# Fitting a nanobody to a helical patch on a 4Fe-4S binding protein

A surface that mixes oily side chains with charged ones poses an awkward problem. A binder has to cover the nonpolar parts without stripping water from polar groups it cannot pair with. This site, on a 4Fe-4S binding protein from a Clostridiales bacterium, was such a surface, built mostly from helices.

Target sequence: MTKRIKIFLYFPPEQTEKPLIHHLIKEYDLMINILQAEVKQGKRGKLTADFEGNDEALRNALTFLEGLGIKYKIFTKSIIWHEDKCIHCGACTAVCPSRALSMNPDDWSLSFNHDKCLLCELCIPACPVNAIDKDFSQ

Starting nanobody: QVQLVQSGGGLVQAGGSLRLSCAASVRVSSINVMGWYRQAPGKQRELVADIFSNGKLNYADSGKGRFTISRDNAKNTVYLQMNRLKPEDTAVYYCHAYDSSRPSPDAWGQGTQVTVSS

Folding the sequences together gives this model.
């Protein structure tokens, strides 16, 4: 069955100029949705993406990344926003790189789009009332 | 970029064995990943096995337990030993190299037909 994982990749400089993503899509039959990328020529690269495929395709892709020396982290936890504790101060929106946390301009309430969340956890320490936490029910 | 020359293959009866060879134009120990793919008629090319520069091996489920990939650095060659062959293993087998030191890192061999008769 098809599975979807959210993954963070660190590219060494020698890999940032190569068509690694093309190889994974073409030869491993993966759907890859890039959520955020920081790539500069000749520098380390960072990528957050969703990988989608069957178990074998995902295993093969991860093994390939390991064989190239590409470090990765698979995000298996989710972010929980406790609306009942939130004071709508907006502090978390300042650190959210994907704007999954944003202020509604109509009433200035906080909103959280789980589909945009990169699971970076930067918002957790930014909240003054501890309204944001990790879901431990994995 | 990397030149890959394949040898081996052919017709074999079910239950038989074949060994495929792939010689590289550069040192195989310096290539990040070498491996074997196969393509049956009307199907997409699929991974069969990989061997990495650090010696790690990876096998697709279709041949796991029957196929063995190995590397001979002295002969600059990668091998695929295929045992207990089945008719569903019939395909064109391609040697592959991924060398990230090259502008175009992917290189493919010319392909060799493997036919397993029932």
């Amino acid at each position: 069955m098809t599975k979807r994982i959210k993954i963070f990749l660190y590219f060494p400089p020698e890999q940032t100029e190569k068509p690694l993503i093309h190889h994974l899509i073409k030869e491993y039959d993966l759907m890859i949705n890039i959520l955020q990328a920081e790539v500069k020529q000749g520098k380390r690269g960072k990528l957050t993406a969703d990988f989608e495929g069957n178990d074998e395709a995902l295993r093969n892709a991860l093994t390939f990344l390991e064989g190239l020396g590409i470090k990765y982290k698979i995000f298996t936890k989710s972010i929980i926003w406790h609306e009942d504790k939130c004071i709508h101060c907006g502090a978390c929106t300042a650190v959210c790189p994907s704007r999954a946390l944003s202020m509604n301009p109509d009433d200035w309430s906080l909103s959280f789009n789980h589909d945009k969340c990169l699971l970076c956890e930067l918002c957790i320490p930014a909240c003054p009332v501890n309204a944001i936490d990790k879901d431990f029910s994995q | 970029q990397v030149q890959l020359v394949q040898s081996g293959g052919g017709l074999v009866q079910a239950g038989g064995s074949l060994r495929l060879s792939c010689a590289a134009s550069v040192r195989v120990s310096s290539i990040n990943v070498m491996g074997w793919y196969r393509q049956a008629p009307g199907k997409q090319r699929e991974l069969v096995a990989d061997i990495f520069s650090n010696g790690k091996l990876n096998y697709a489920d279709s041949g796991k337990g029957r196929f063995t990939i190995s590397r001979d650095n002295a002969k600059n060659t990668v091998y695929l030993q295929m045992n207990r062959l089945k008719p569903e293993d019939t395909a064109v087998y391609y040697c592959h190299a991924y060398d990230s030191s090259r502008p175009s890192p992917d290189a493919w061999g010319q392909g060799t037909q493997v036919t397993v008769s029932s």

Every structure and every change in binding described here was a prediction, not a measurement. Residues are numbered sequentially along each chain, without an antibody numbering scheme. All substitutions were made in the nanobody's best design so far, the incumbent.

In the starting model, the nanobody's V33, F52 and Y98 gathered around the target's F64, while CDR3 reached the target's K18, P19 and H23. Framework residue R45 and CDR2 residue K56 formed salt bridges with the target's E27 and E66, respectively.

## Round 1

P103→M and D106→Y, both in CDR3, performed about level with the starting design in silico. Position 103 only grazed the target's K18 either way. Y106 traded a hydrogen bond to the target's H23 for packing against P19 and H23, while the nanobody's Y98 lost its packing on H23 and F64. Gains and losses may have cancelled, and neither substitution was kept.

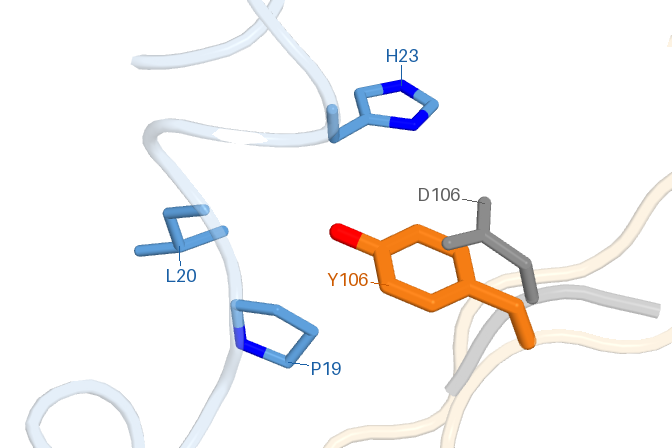
D106→Y beside target P19, L20 and H23, with the old side chain gray, the new one orange and target residues blue. Only one of the repeated predictions is pictured each time, with dashes for its possible hydrogen bonds; the description keeps to bonds found in a majority of the models.

## Round 2

V33→I in CDR1 and P105→R in CDR3 underperformed in silico. V33 had rested on the target's F64 and P105 on its P19, but the variant had no reliable pose. Extra bulk or the loss of proline's rigidity could have been responsible.

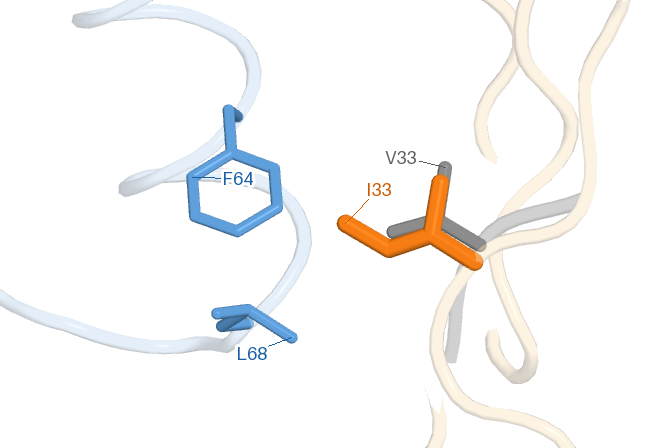
V33→I near target F64 and L68.

## Round 3

With S104→D and D106→N in CDR3, the design outperformed the incumbent in silico. Position 104 had no stable target contact before or after, and N106 hydrogen-bonded to the target's H23 just as the aspartate had. The pair shifted a negative charge along the loop, but the contacts did not explain the gain. Both were carried forward.

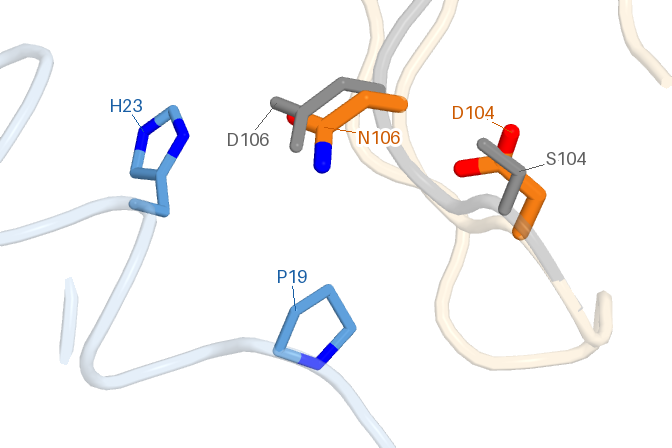
D106→N and S104→D, with target P19 and H23.

## Round 4

V33→A in CDR1 and S100→L in CDR3 together outperformed the incumbent in silico. The smaller A33 drew back from the target's F64. L100 replaced serine's hydrogen bond to the target's Q15 with packing on Q15 and K18, whose chains offer nonpolar carbon beneath their polar tips. The nanobody's N54 also gained hydrogen bonds to the target backbone at E66 and G67. Either substitution might have helped, and both stayed.

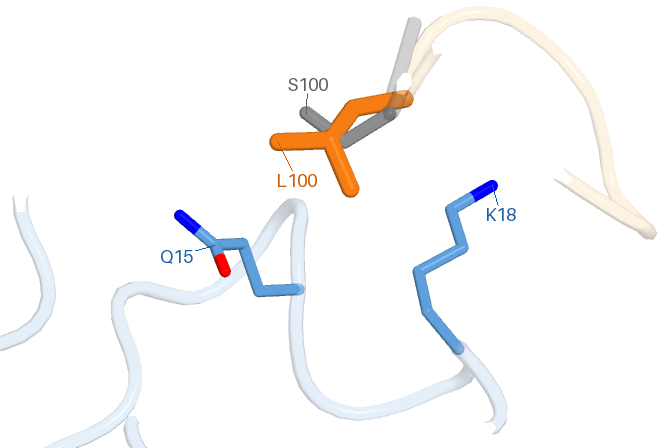
S100→L beside target Q15 and K18.

## Round 5

F52→H in CDR2 and R102→N in CDR3 underperformed by a wide margin in silico. F52 had covered the target's T63, F64 and G67, whereas the more polar histidine lost T63. The nanobody's D50 also lost its hydrogen bond to the target's Y28. Since N102 preserved the backbone hydrogen bond to the target's K18, position 52 seemed the likelier cause.

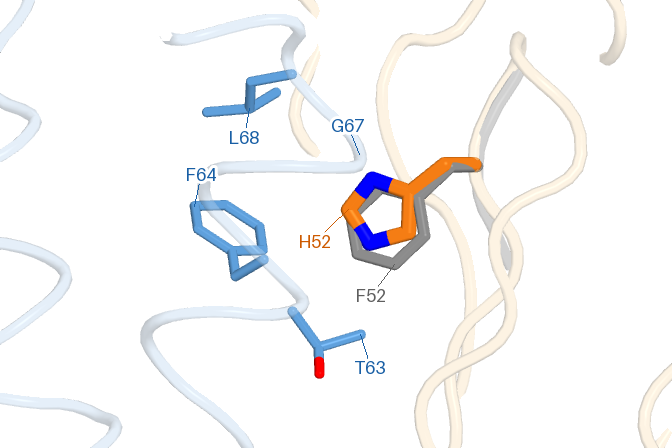
F52→H with target T63, F64, G67 and L68.

## Round 6

Combining F52→T in CDR2 with Y98→D in CDR3 gave a design that badly underperformed in silico. No dependable pose emerged. Y98 had spanned the target's H23, F64 and L68, so the pair removed both aromatic rings from F64, probably leaving a nonpolar patch poorly covered.

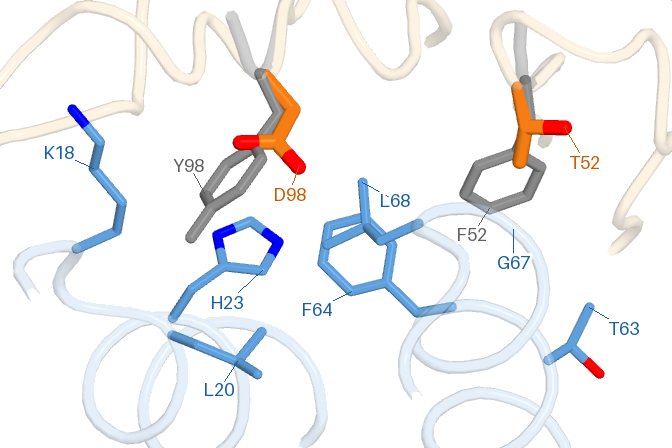
Y98→D and F52→T laid onto the incumbent's pose, near target H23, T63, F64, G67 and L68.

## Round 7

F52→L in CDR2 and H96→F in CDR3 heavily underperformed the incumbent in silico. The variant could not be placed with confidence. Leucine kept position 52 hydrophobic but lacked a flat ring to lay on the target's F64 and G67. Phenylalanine may also have crowded the target's H23, against which H96 had packed.

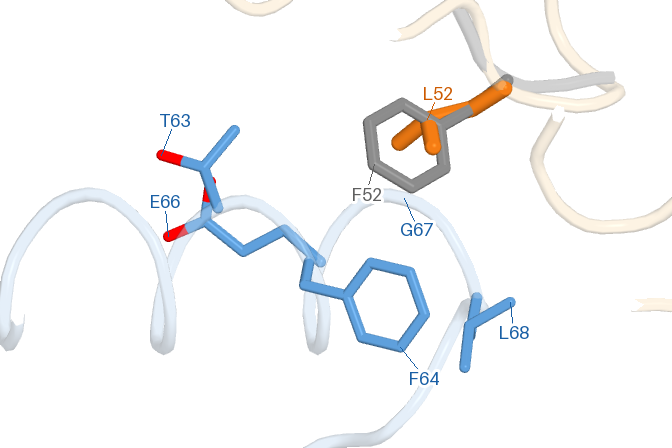
F52→L laid onto the incumbent's pose, with target T63, F64, E66, G67 and L68.

## Round 8

The CDR2 substitutions D50→I and N58→L outperformed the incumbent in silico. D50 had hydrogen-bonded to the target's Y28, while I50 packed on F64. L58 exchanged asparagine's hydrogen bond to the target's N60 for packing there, and still lay against T63.

Meanwhile, the nanobody's F52 lost contact with T63, and its N54 lost the bonds to the target backbone. A broader hydrophobic surface, with no aspartate to desolvate, plausibly outweighed those losses. This design became the incumbent.

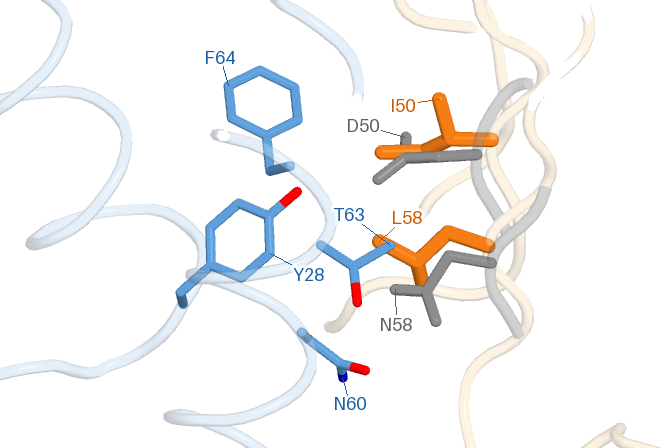
N58→L and D50→I with target Y28, N60, T63 and F64.

## Round 9

A33→L in CDR1, paired with D104→G in CDR3, underperformed in silico. Unlike alanine, L33 packed firmly on the target's F64 and L68, and G104 made new backbone hydrogen bonds to its E17 and K18. However, the nanobody's Y98 lost its packing on H23, and L100 lost its backbone bond to K18. The new contacts may have come at the expense of better ones.

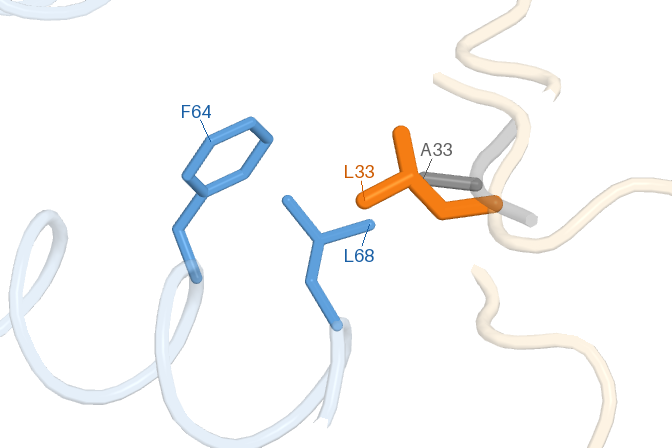
A33→L beside target F64 and L68.

## Round 10

I50→D in CDR2 and D104→S in CDR3 restored the starting residues and underperformed the incumbent in silico. D50 gave up packing on the target's F64 and recovered its hydrogen bond to Y28, and the nanobody's N54 regained its bonds to the target backbone. Position 104 still had no lasting contact. This suggested that packing mattered more at position 50, although the change at 104 could have contributed.

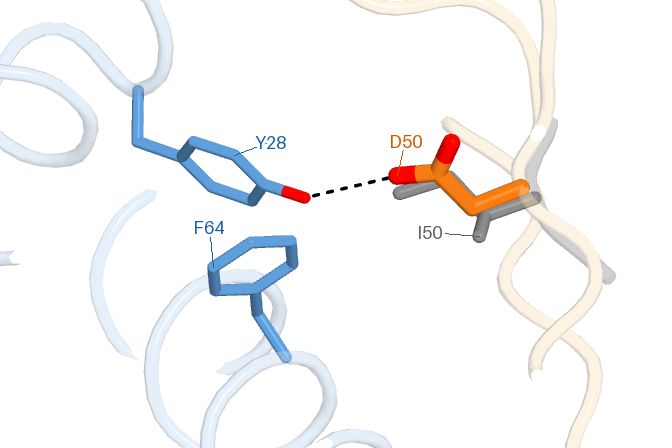
I50→D with target Y28 and F64.

## Round 11

In CDR3, Y98→R and L100→Q underperformed severely in silico. The modelled complex had no trustworthy pose. Y98 had packed on the target's H23, F64 and L68, and L100 on its Q15 and K18. Charged and polar replacements were presumably poor covers for those surfaces.

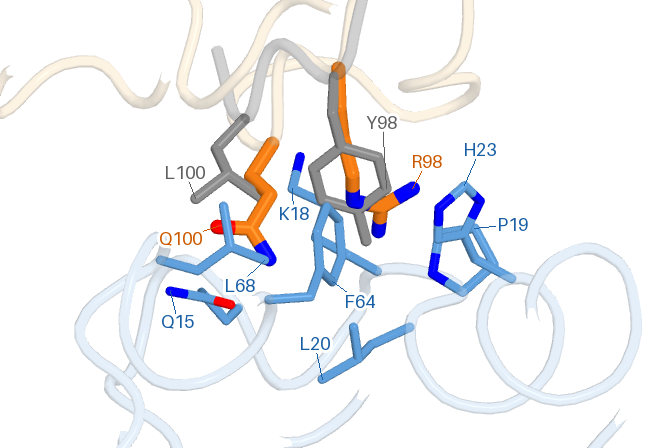
Y98→R and L100→Q laid onto the incumbent's pose, near target Q15, K18, H23, F64 and L68.

## Round 12

A design carrying Y59→M in CDR2 and Y98→S in CDR3 greatly underperformed in silico. Its placement was uncertain. Y59 had only brushed the target's N60, so suspicion fell on serine, which was too small to bridge the target's H23, F64 and L68 as Y98 had.

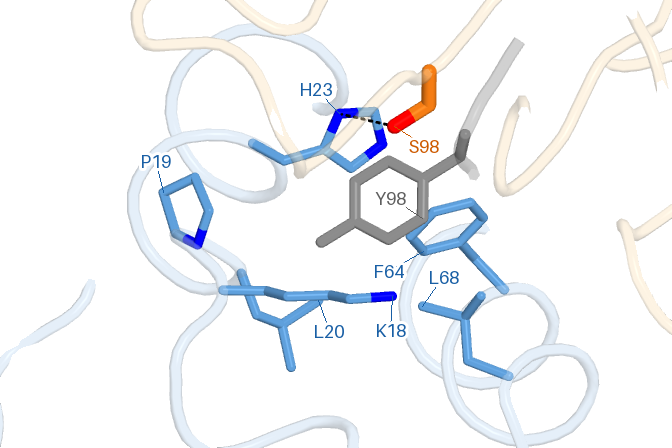
Y98→S near target H23, F64 and L68.

## Round 13

N32→Y in CDR1 and N106→E in CDR3 underperformed the incumbent in silico. Position 32 remained at the fringe of the target's L68, and E106 kept the hydrogen bond to its H23. The nanobody's L100 gained packing on L68 but lost its backbone bond to K18. These small shifts offered no clear explanation.

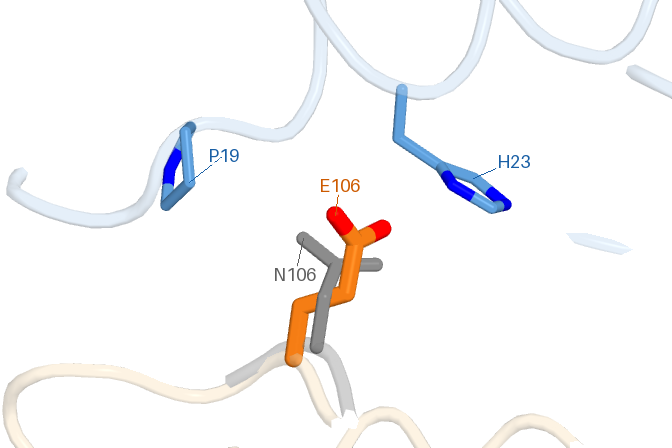
N106→E with target P19 and H23.

## Round 14

F52→R and K56→G, both in CDR2, left the design far underperforming the incumbent in silico. No convincing pose was found. The pair removed the ring that had covered the target's F64 and G67 along with the salt bridge to its E66, and either loss could have unseated the loop.

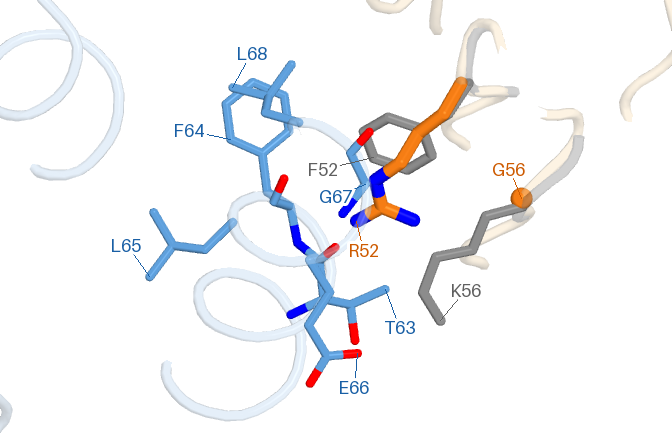
F52→R and K56→G laid onto the incumbent's pose, with target T63, F64, E66, G67 and L68.

## Round 15

F52→L in CDR2, now with R102→N in CDR3, underperformed sharply in silico. The variant had no well-defined pose. R102 had bonded to the target's K18 through a backbone hydrogen bond, which asparagine preserved in round 5. That pointed toward leucine as a poor match for the target's F64 and G67, without proving it.

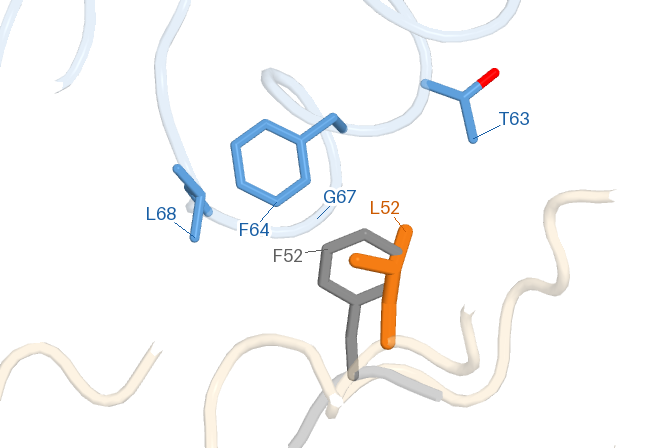
F52→L near target T63, F64, G67 and L68.

## Round 16

F52→Y and K56→H in CDR2 underperformed by a large margin in silico. The pose was again unresolved. Tyrosine kept the ring but brought a hydroxyl toward the target's F64 and G67, while the shorter, mostly neutral histidine was unlikely to sustain the salt bridge to E66. The two effects could not be separated.

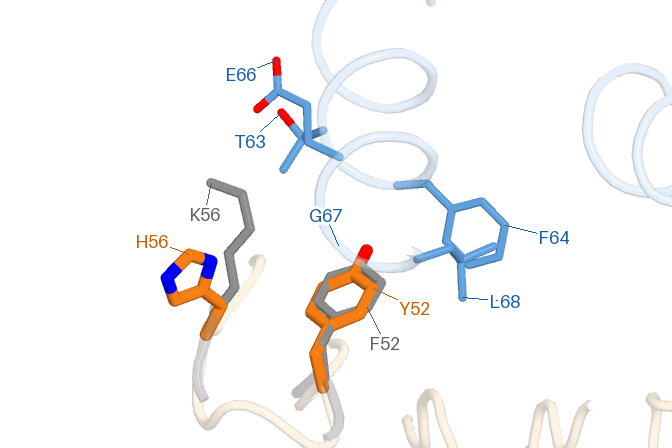
F52→Y and K56→H with target T63, F64, E66, G67 and L68.

## What the target wants

The best design came from round 8 and carried V33→A, D50→I, N58→L, S100→L, S104→D and D106→N. It far outperformed the starting nanobody in silico, with a moderately confident predicted interface.

Final nanobody: QVQLVQSGGGLVQAGGSLRLSCAASVRVSSINAMGWYRQAPGKQRELVAIIFSNGKLLYADSGKGRFTISRDNAKNTVYLQMNRLKPEDTAVYYCHAYDLSRPDPNAWGQGTQVTVSS

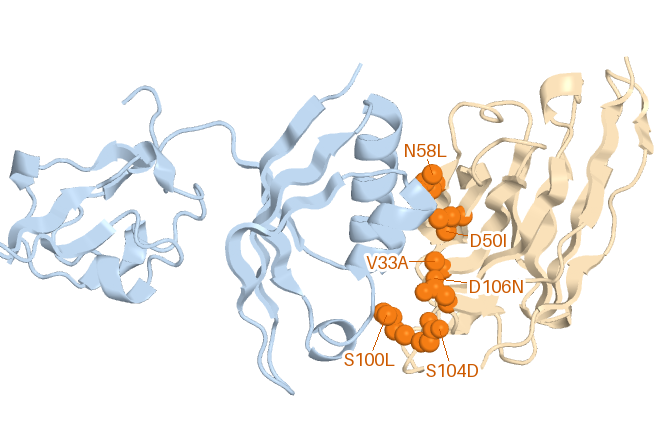
The final complex, with the target pale blue, the nanobody pale orange and side chains that differ from the start as orange spheres.

The predictions favored a hydrophobic cover for the target's F64, made of phenylalanine at binder position 52, tyrosine at 98 and isoleucine at 50. Leucines at 58 and 100 extended that packing to the target's N60 and T63 on one side and Q15 and K18 on the other. The best design also had a small residue at 33, aspartate at 104 and asparagine at 106, the last hydrogen-bonded to the target's H23. Because substitutions came in pairs, no single residue's contribution was established.

Around this core, the model retained salt bridges from the binder's R45, K56 and D61 to the target's E27, E66 and R59, respectively. Framework residues Y37, L47 and W108 added packing around the target's E27 and Y28.

Above all, the predictions argued against replacing F52 or Y98, since every variant that did so fell far behind. More tentatively, they disfavored bulk at 33 and giving up packing at 50 to gain a hydrogen bond.